The target is a DUF7674 domain-containing protein from Paenibacillus.

Target sequence: MSTWRRKAIENFSIKFGPMHHDSIYEVFRTLLEMVVEAHKNKDENLLKDIYDYAEWCSDQKAHDLWNAAGVSFYEHLIDSEITLKSIPYWIKPEIFMNIKGLLQWRLKSEEDFRRLVDCYNKVNGTNIEY

Starting minibinder sequence: MTNSERIREILEEARAARAELLKKKSYPRYGLAAAFQRLIDLAEIALARAERVESGEEEDDDETREDLRANIEALRYQLRERRERLAEL

In silico complex, binder last:
Amino acid sequence: MSTWRRKAIENFSIKFGPMHHDSIYEVFRTLLEMVVEAHKNKDENLLKDIYDYAEWCSDQKAHDLWNAAGVSFYEHLIDSEITLKSIPYWIKPEIFMNIKGLLQWRLKSEEDFRRLVDCYNKVNGTNIEY
Amino acid sequence: MTNSERIREILEEARAARAELLKKKSYPRYGLAAAFQRLIDLAEIALARAERVESGEEEDDDETREDLRANIEALRYQLRERRERLAEL
């Protein structure tokens, strides 16, 4: 059993098989739904577990995991107001720099994108460019 | 169609779309170009794996078969989203 499957089972009770999650992309779709609810409920332990899992995938030399975290989880954090507002507090600068383009194309306007970057820099003391 | 053939079609479409995009001067040209490039990079990794499986260099077990199916499905979804945004520009 692959490490990313074992971690998903242990941390989130995700099930694999014909009638369940079969891929890392399906895992992240589930985690995206869970992270929205975790933010609403202020469940900081679950939030930490979810963001740690995404970070672990992003750090892997296996580009499949790195890209899946980007396109199935991080890119979609702007889809909900509650997760959009959380980005400066939960996404590390290295990851934010790497996914910035994914966030840019999904945002409605350059103004919204610049506002996100400005907020990120203010919270984290960074100088990330637009 | 084989998995490698499906992925090559995705690559051709993604590369053509990125090239078309770079001729435009519209927001969000560079962000969307980066999104297409990330899609292309992912497809190249999937293609290399699909070719290893088809040549026998990598085992064609249930886990590998499902990973490739999921990768292709995800690539098609992302290509569609990015092309839909391109069509708006």

All structures and binding outcomes here are computed predictions, with no measurements behind them.

## Mutant 1: R38W

Problem: Consider R38W in the binder's helix 2, where arginine hydrogen-bonds to target Trp66 and Asn67 and touches Leu102. Does it raise, lower, or preserve binding?

Solution: It raises predicted binding greatly and becomes the baseline. Tryptophan keeps those neighbours and adds target Gly70 and Ile99, suggesting that a broad ring suits this largely nonpolar patch.

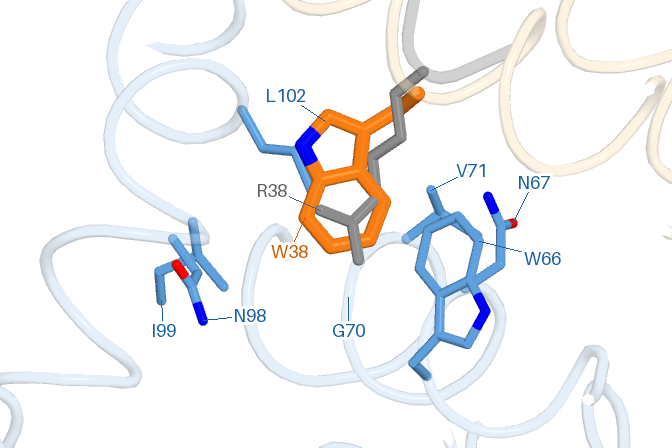
R38W near target Trp66, Asn67, Ile99 and Leu102, with the old side chain gray, the new one orange and target residues blue. These views use one predicted model apiece and draw its polar contacts as dashes; only those that persist from model to model count as bonds in the text.

## Mutant 2: E81Y

Problem: Binder Glu81, in helix 3, touches target Trp105 and lies near the like-charged Glu75. Does E81Y give the target a stronger partner than the baseline?

Solution: No, a far weaker one is predicted. The mutant has no reliable bound arrangement, so contacts cannot explain the drop.

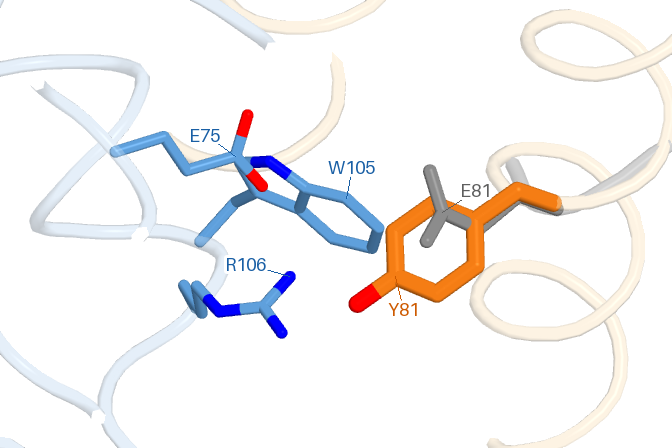
E81Y overlaid on the baseline's pose, near target Glu75, Trp105 and Arg106.

## Mutant 3: L42Q

Problem: Binder Leu42, in helix 2, rests against target Asp64 and Asn67. Is L42Q worth it?

Solution: Not for binding; little change is expected, so leucine stays. Glutamine touches target Trp66 and hydrogen-bonds to the Asn67 backbone, perhaps offsetting the lost Asp64 contact.

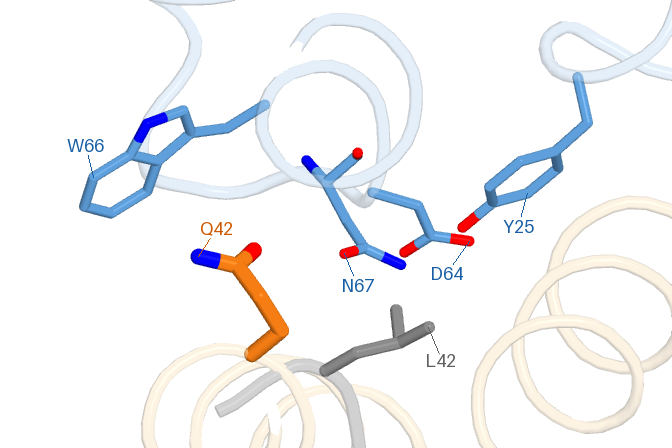
L42Q near target Asp64, Trp66 and Asn67.

## Mutant 4: Y27F

Problem: Binder loop residue Tyr27 hydrogen-bonds to the target's Gln104 backbone and touches Ser109, Glu110 and Phe113. Does Y27F weaken or strengthen the grip?

Solution: It greatly strengthens the predicted grip and joins the baseline. Phenylalanine loses the hydrogen bond but keeps all four neighbours, while binder Pro28 and Gly31 gain contacts with target Gln104. Removing the hydroxyl may let the loop settle better.

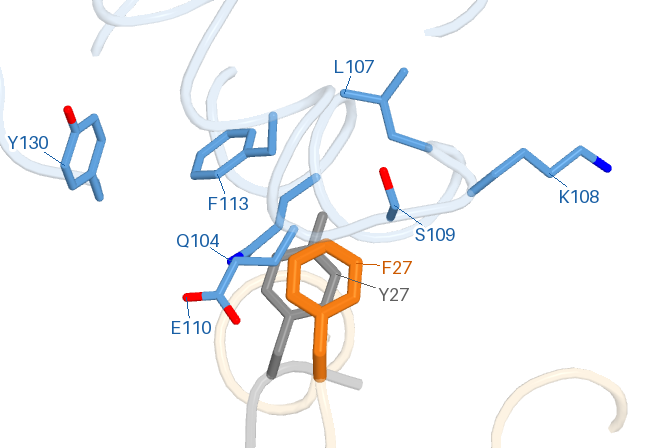
Y27F near target Gln104, Ser109, Glu110 and Phe113.

## Mutant 5: Q78A

Problem: Consider Q78A in the binder's helix 3, where glutamine hydrogen-bonds to target Asn67 and touches Val71. Does binding rise, fall, or hold?

Solution: Predicted binding falls sharply. Alanine hardly reaches target Val71, and Asn67 loses its bonds to both this position and the backbone of binder Trp38. Glutamine probably supports a small polar network.

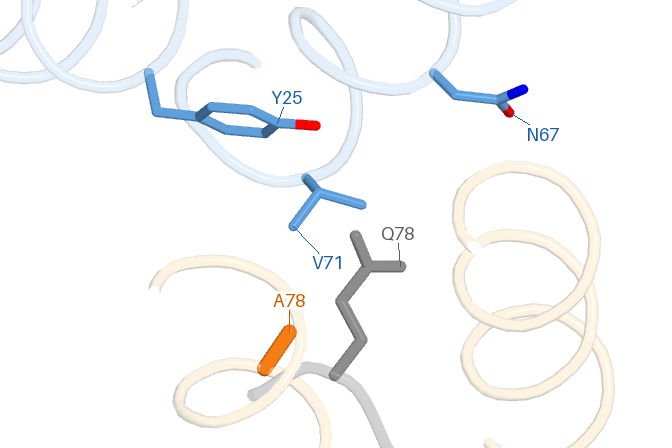
Q78A near target Asn67 and Val71.

## Mutant 6: L32Y

Problem: Binder Leu32, in helix 2, lies against target Trp105. Does L32Y make a stronger partner?

Solution: No, a weaker one is predicted. Tyrosine still meets Trp105, but binder Phe27 loses target Gln104, Ser109 and Glu110. The larger ring may displace the loop, outweighing new hydrogen bonds from binder Arg29.

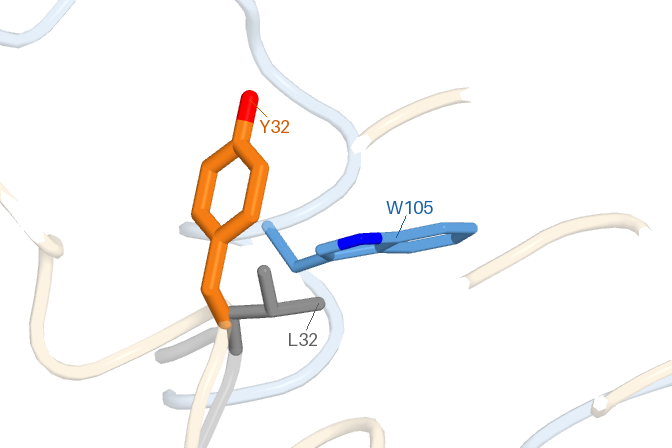
L32Y beside target Trp105.

## Mutant 7: P28Y

Problem: Pro28, in the binder's loop, touches target Gln104 and Trp105. Is P28Y worth making?

Solution: Not for binding, which is predicted to stay level. Tyrosine meets target Lys108 instead, and the binder's backbone bond to Gln104 passes from Gly31 to Phe27, apparently an even trade.

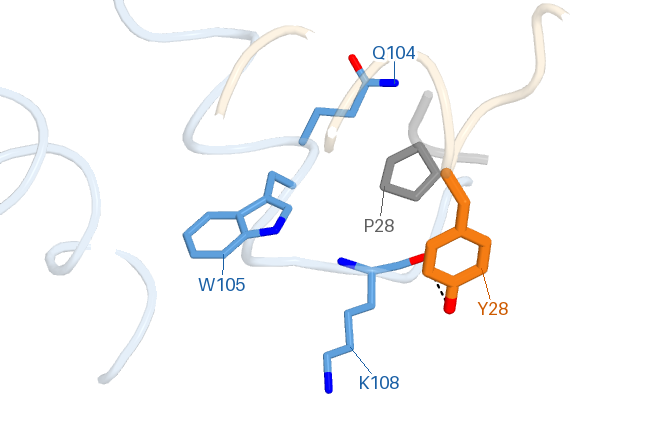
P28Y near target Gln104, Trp105 and Lys108.

## Mutant 8: D41I

Problem: Binder Asp41, in helix 2, leans on target Trp66. Does D41I loosen or tighten the grip?

Solution: It loosens the modelled grip greatly. Isoleucine only grazes target Asn67, and binder Ile45 also leaves Trp66. P28Y loses both Trp66 contacts without penalty, so these losses alone do not explain the drop.

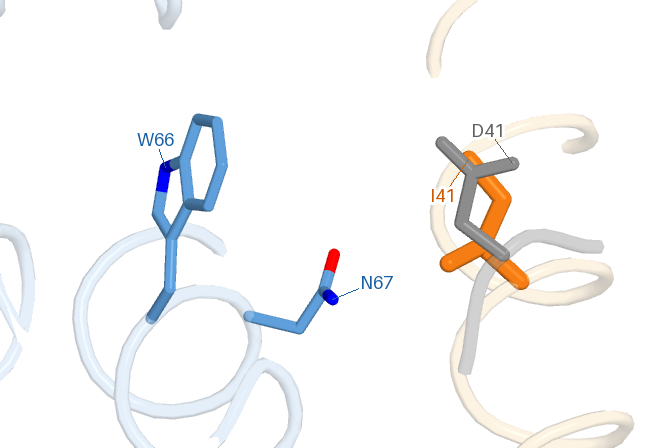
D41I near target Trp66 and Asn67.

## Mutant 9: N71R

Problem: Consider N71R in the binder's helix 3, where asparagine hydrogen-bonds to target Asp64. Does it raise, lower, or preserve binding?

Solution: It lowers predicted binding sharply. Arginine forms a salt bridge with target Asp64 and touches Tyr25, but binder Asp67 loses its bridge to target Arg5, and packing around target Trp66 thins. The long side chain may unsettle the surrounding fit.

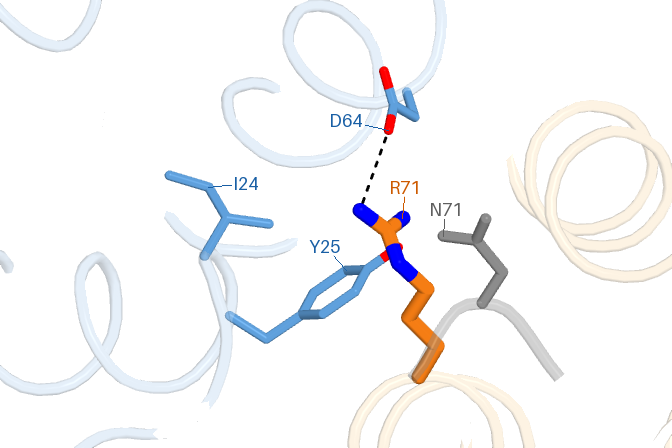
N71R near target Tyr25 and Asp64.

## Mutant 10: I45W

Problem: Binder Ile45, in helix 2, contacts target His63 and Trp66. Does I45W give the target a stronger partner?

Solution: Yes, a stronger one is predicted, and the replacement joins the baseline. Tryptophan spans target Ala62, His63 and Asp64, while binder Leu42 gains target His63 and binder Ala70 gains target Tyr25. The wide ring likely covers the start of this target helix better.

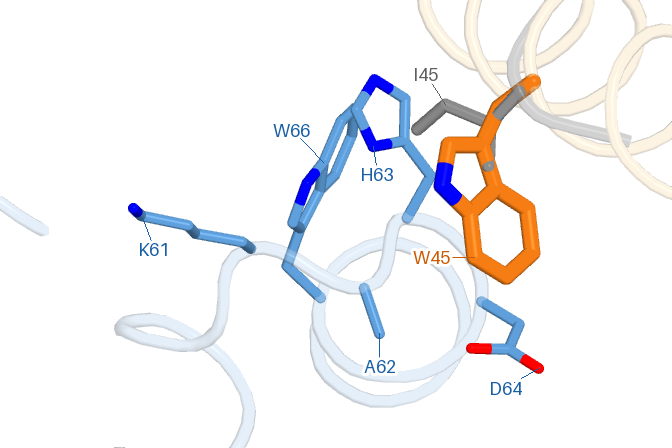
I45W near target Ala62, His63, Asp64 and Trp66.

## Mutant 11: L42F

Problem: Binder Leu42 now touches target His63, Asp64 and Asn67. Is L42F worth it?

Solution: Probably not; binding is predicted to fall. Phenylalanine keeps those neighbours, but target Asn67 loses hydrogen bonds to binder Gln78 and the Trp38 backbone, gaining one to the Trp38 side chain. The extra bulk may distort this network.

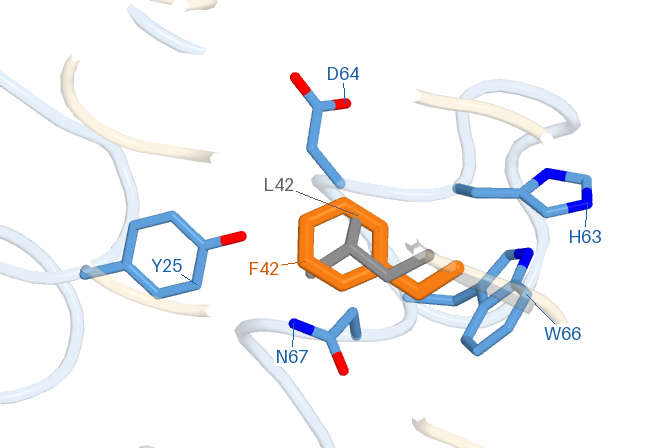
L42F near target His63, Asp64 and Asn67.

## Mutant 12: L42A

Problem: L42A shortens the same binder leucine that meets target His63, Asp64 and Asn67. Does it weaken or strengthen the grip?

Solution: It weakens the predicted grip. Alanine reaches only Asn67, which loses its bond to the binder's Trp38 backbone. With glutamine tolerated earlier and phenylalanine disfavored, medium size seems to fit best.

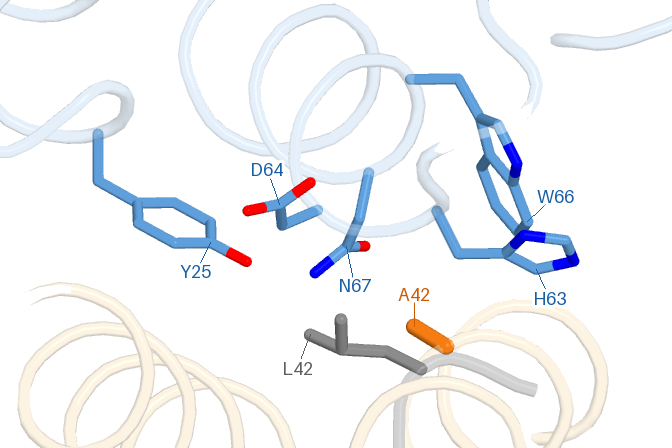
L42A near target His63, Asp64 and Asn67.

## Mutant 13: D41T

Problem: Consider D41T, now that binder Asp41 only brushes target His63 and Trp66. Does it raise, lower, or preserve binding?

Solution: It preserves predicted binding. Threonine rests against Trp66, apparently adding little. The baseline has changed since D41I, so the two replacements are not directly comparable.

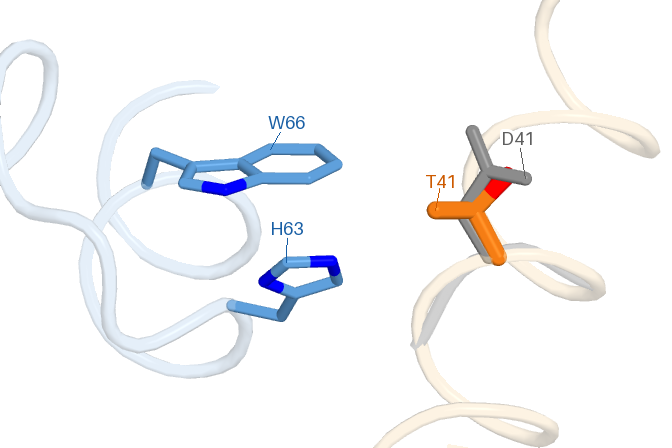
D41T near target His63 and Trp66.

## Mutant 14: R82H

Problem: Binder Arg82, in helix 3, forms a salt bridge with target Glu75 and touches Trp105. Does R82H make a stronger partner?

Solution: No, an equivalent one is predicted. Histidine keeps the Trp105 contact without the bridge, suggesting that this charge pair contributes little.

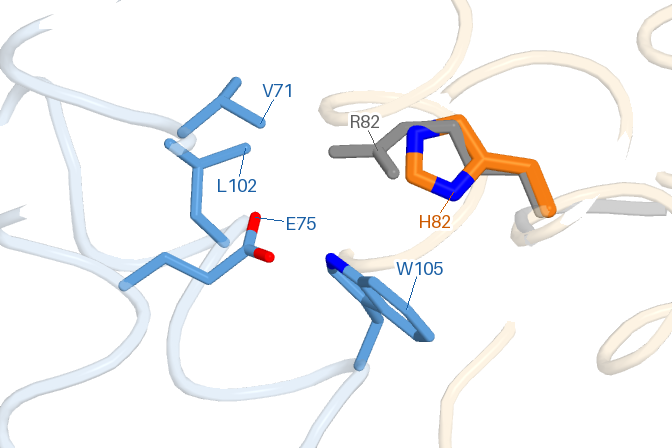
R82H near target Glu75 and Trp105.

## Mutant 15: E63Q

Problem: Binder Glu63, in helix 3, forms a salt bridge with target Arg5 and hydrogen-bonds to the Ser2 backbone. Is E63Q worthwhile?

Solution: Not for binding; no real change is expected. Glutamine loses both interactions and merely skims Arg5. Binder Asp67 still pairs with that arginine, which may suffice.

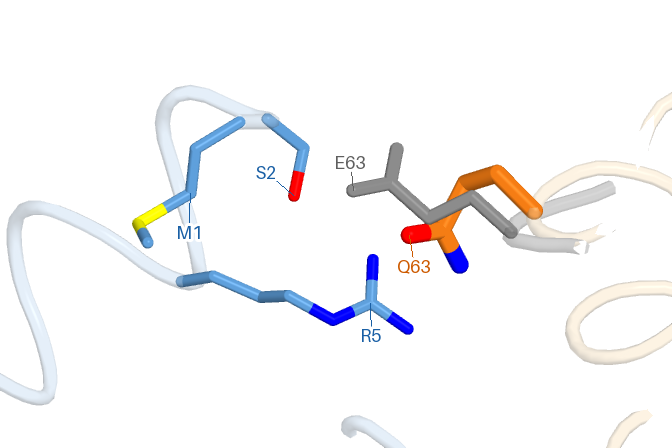
E63Q near target Ser2 and Arg5.

## Mutant 16: P28S

Problem: Binder Pro28 still sits against target Gln104 and Trp105. Does P28S weaken or strengthen the grip?

Solution: Neither; the predicted grip is essentially unchanged. Serine makes no lasting target contact, which, together with P28Y, suggests that proline's packing is dispensable.

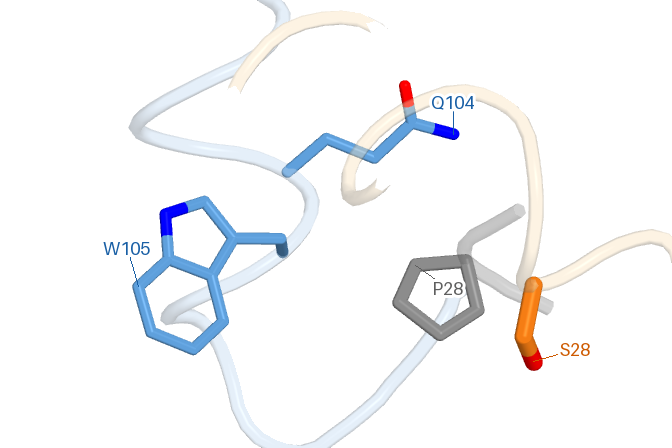
P28S near target Gln104 and Trp105.

## Mutant 17: R82K

Problem: Consider R82K, replacing the binder arginine that pairs with target Glu75 and touches Trp105. Does binding rise, fall, or hold?

Solution: Predicted binding holds, so arginine stays. Lysine keeps both interactions, probably because it is also long and positively charged.

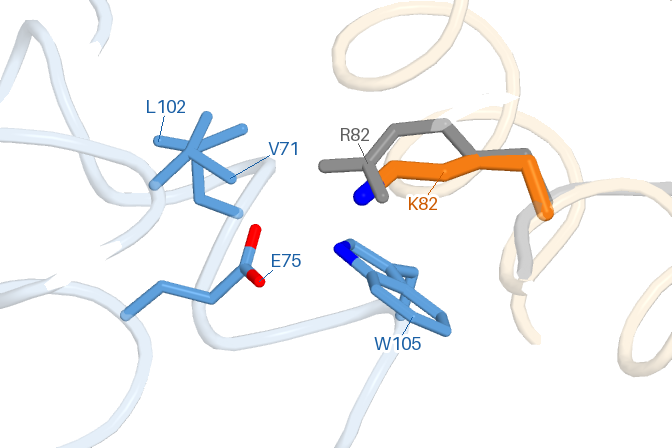
R82K near target Glu75 and Trp105.

## What does this target want from a binder?

The best design overall carries R38W, Y27F and I45W. It has a confidently modelled interface and is predicted to bind far better than the start.

Final sequence: MTNSERIREILEEARAARAELLKKKSFPRYGLAAAFQWLIDLAEWALARAERVESGEEEDDDETREDLRANIEALRYQLRERRERLAEL

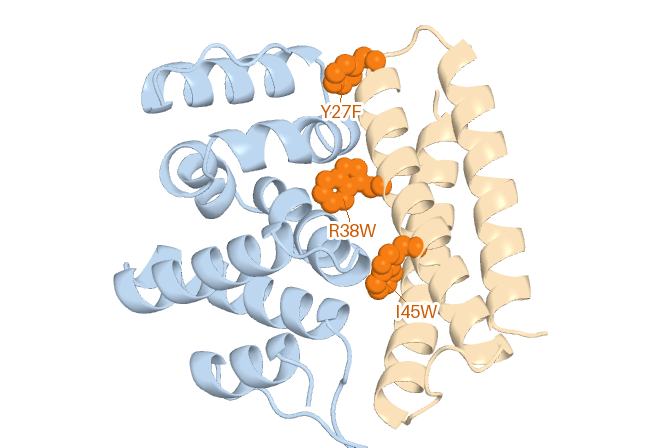
The final complex, with the target pale blue, the binder pale orange and the Y27F, R38W and I45W side chains as orange spheres.

The predictions favor three aromatic anchors on the binder: phenylalanine at 27 against target Gln104 and Phe113, tryptophan at 38 among target Trp66, Ile99 and Leu102, and tryptophan at 45 across target Ala62 to Asp64. Around them, they favor leucine at 32 against target Trp105, a medium-sized side chain at 42, asparagine at 71 near target Asp64, and glutamine at 78 bonding to target Asn67.

Binder positions 28, 63 and 82 tolerate the replacements tried, with no predicted gain. The predictions disfavor tyrosine at 27, 32 or 81, isoleucine at 41, alanine or phenylalanine at 42, arginine at 71 and alanine at 78. They also caution against adding a salt bridge or hydrogen bond at the expense of the surrounding fit.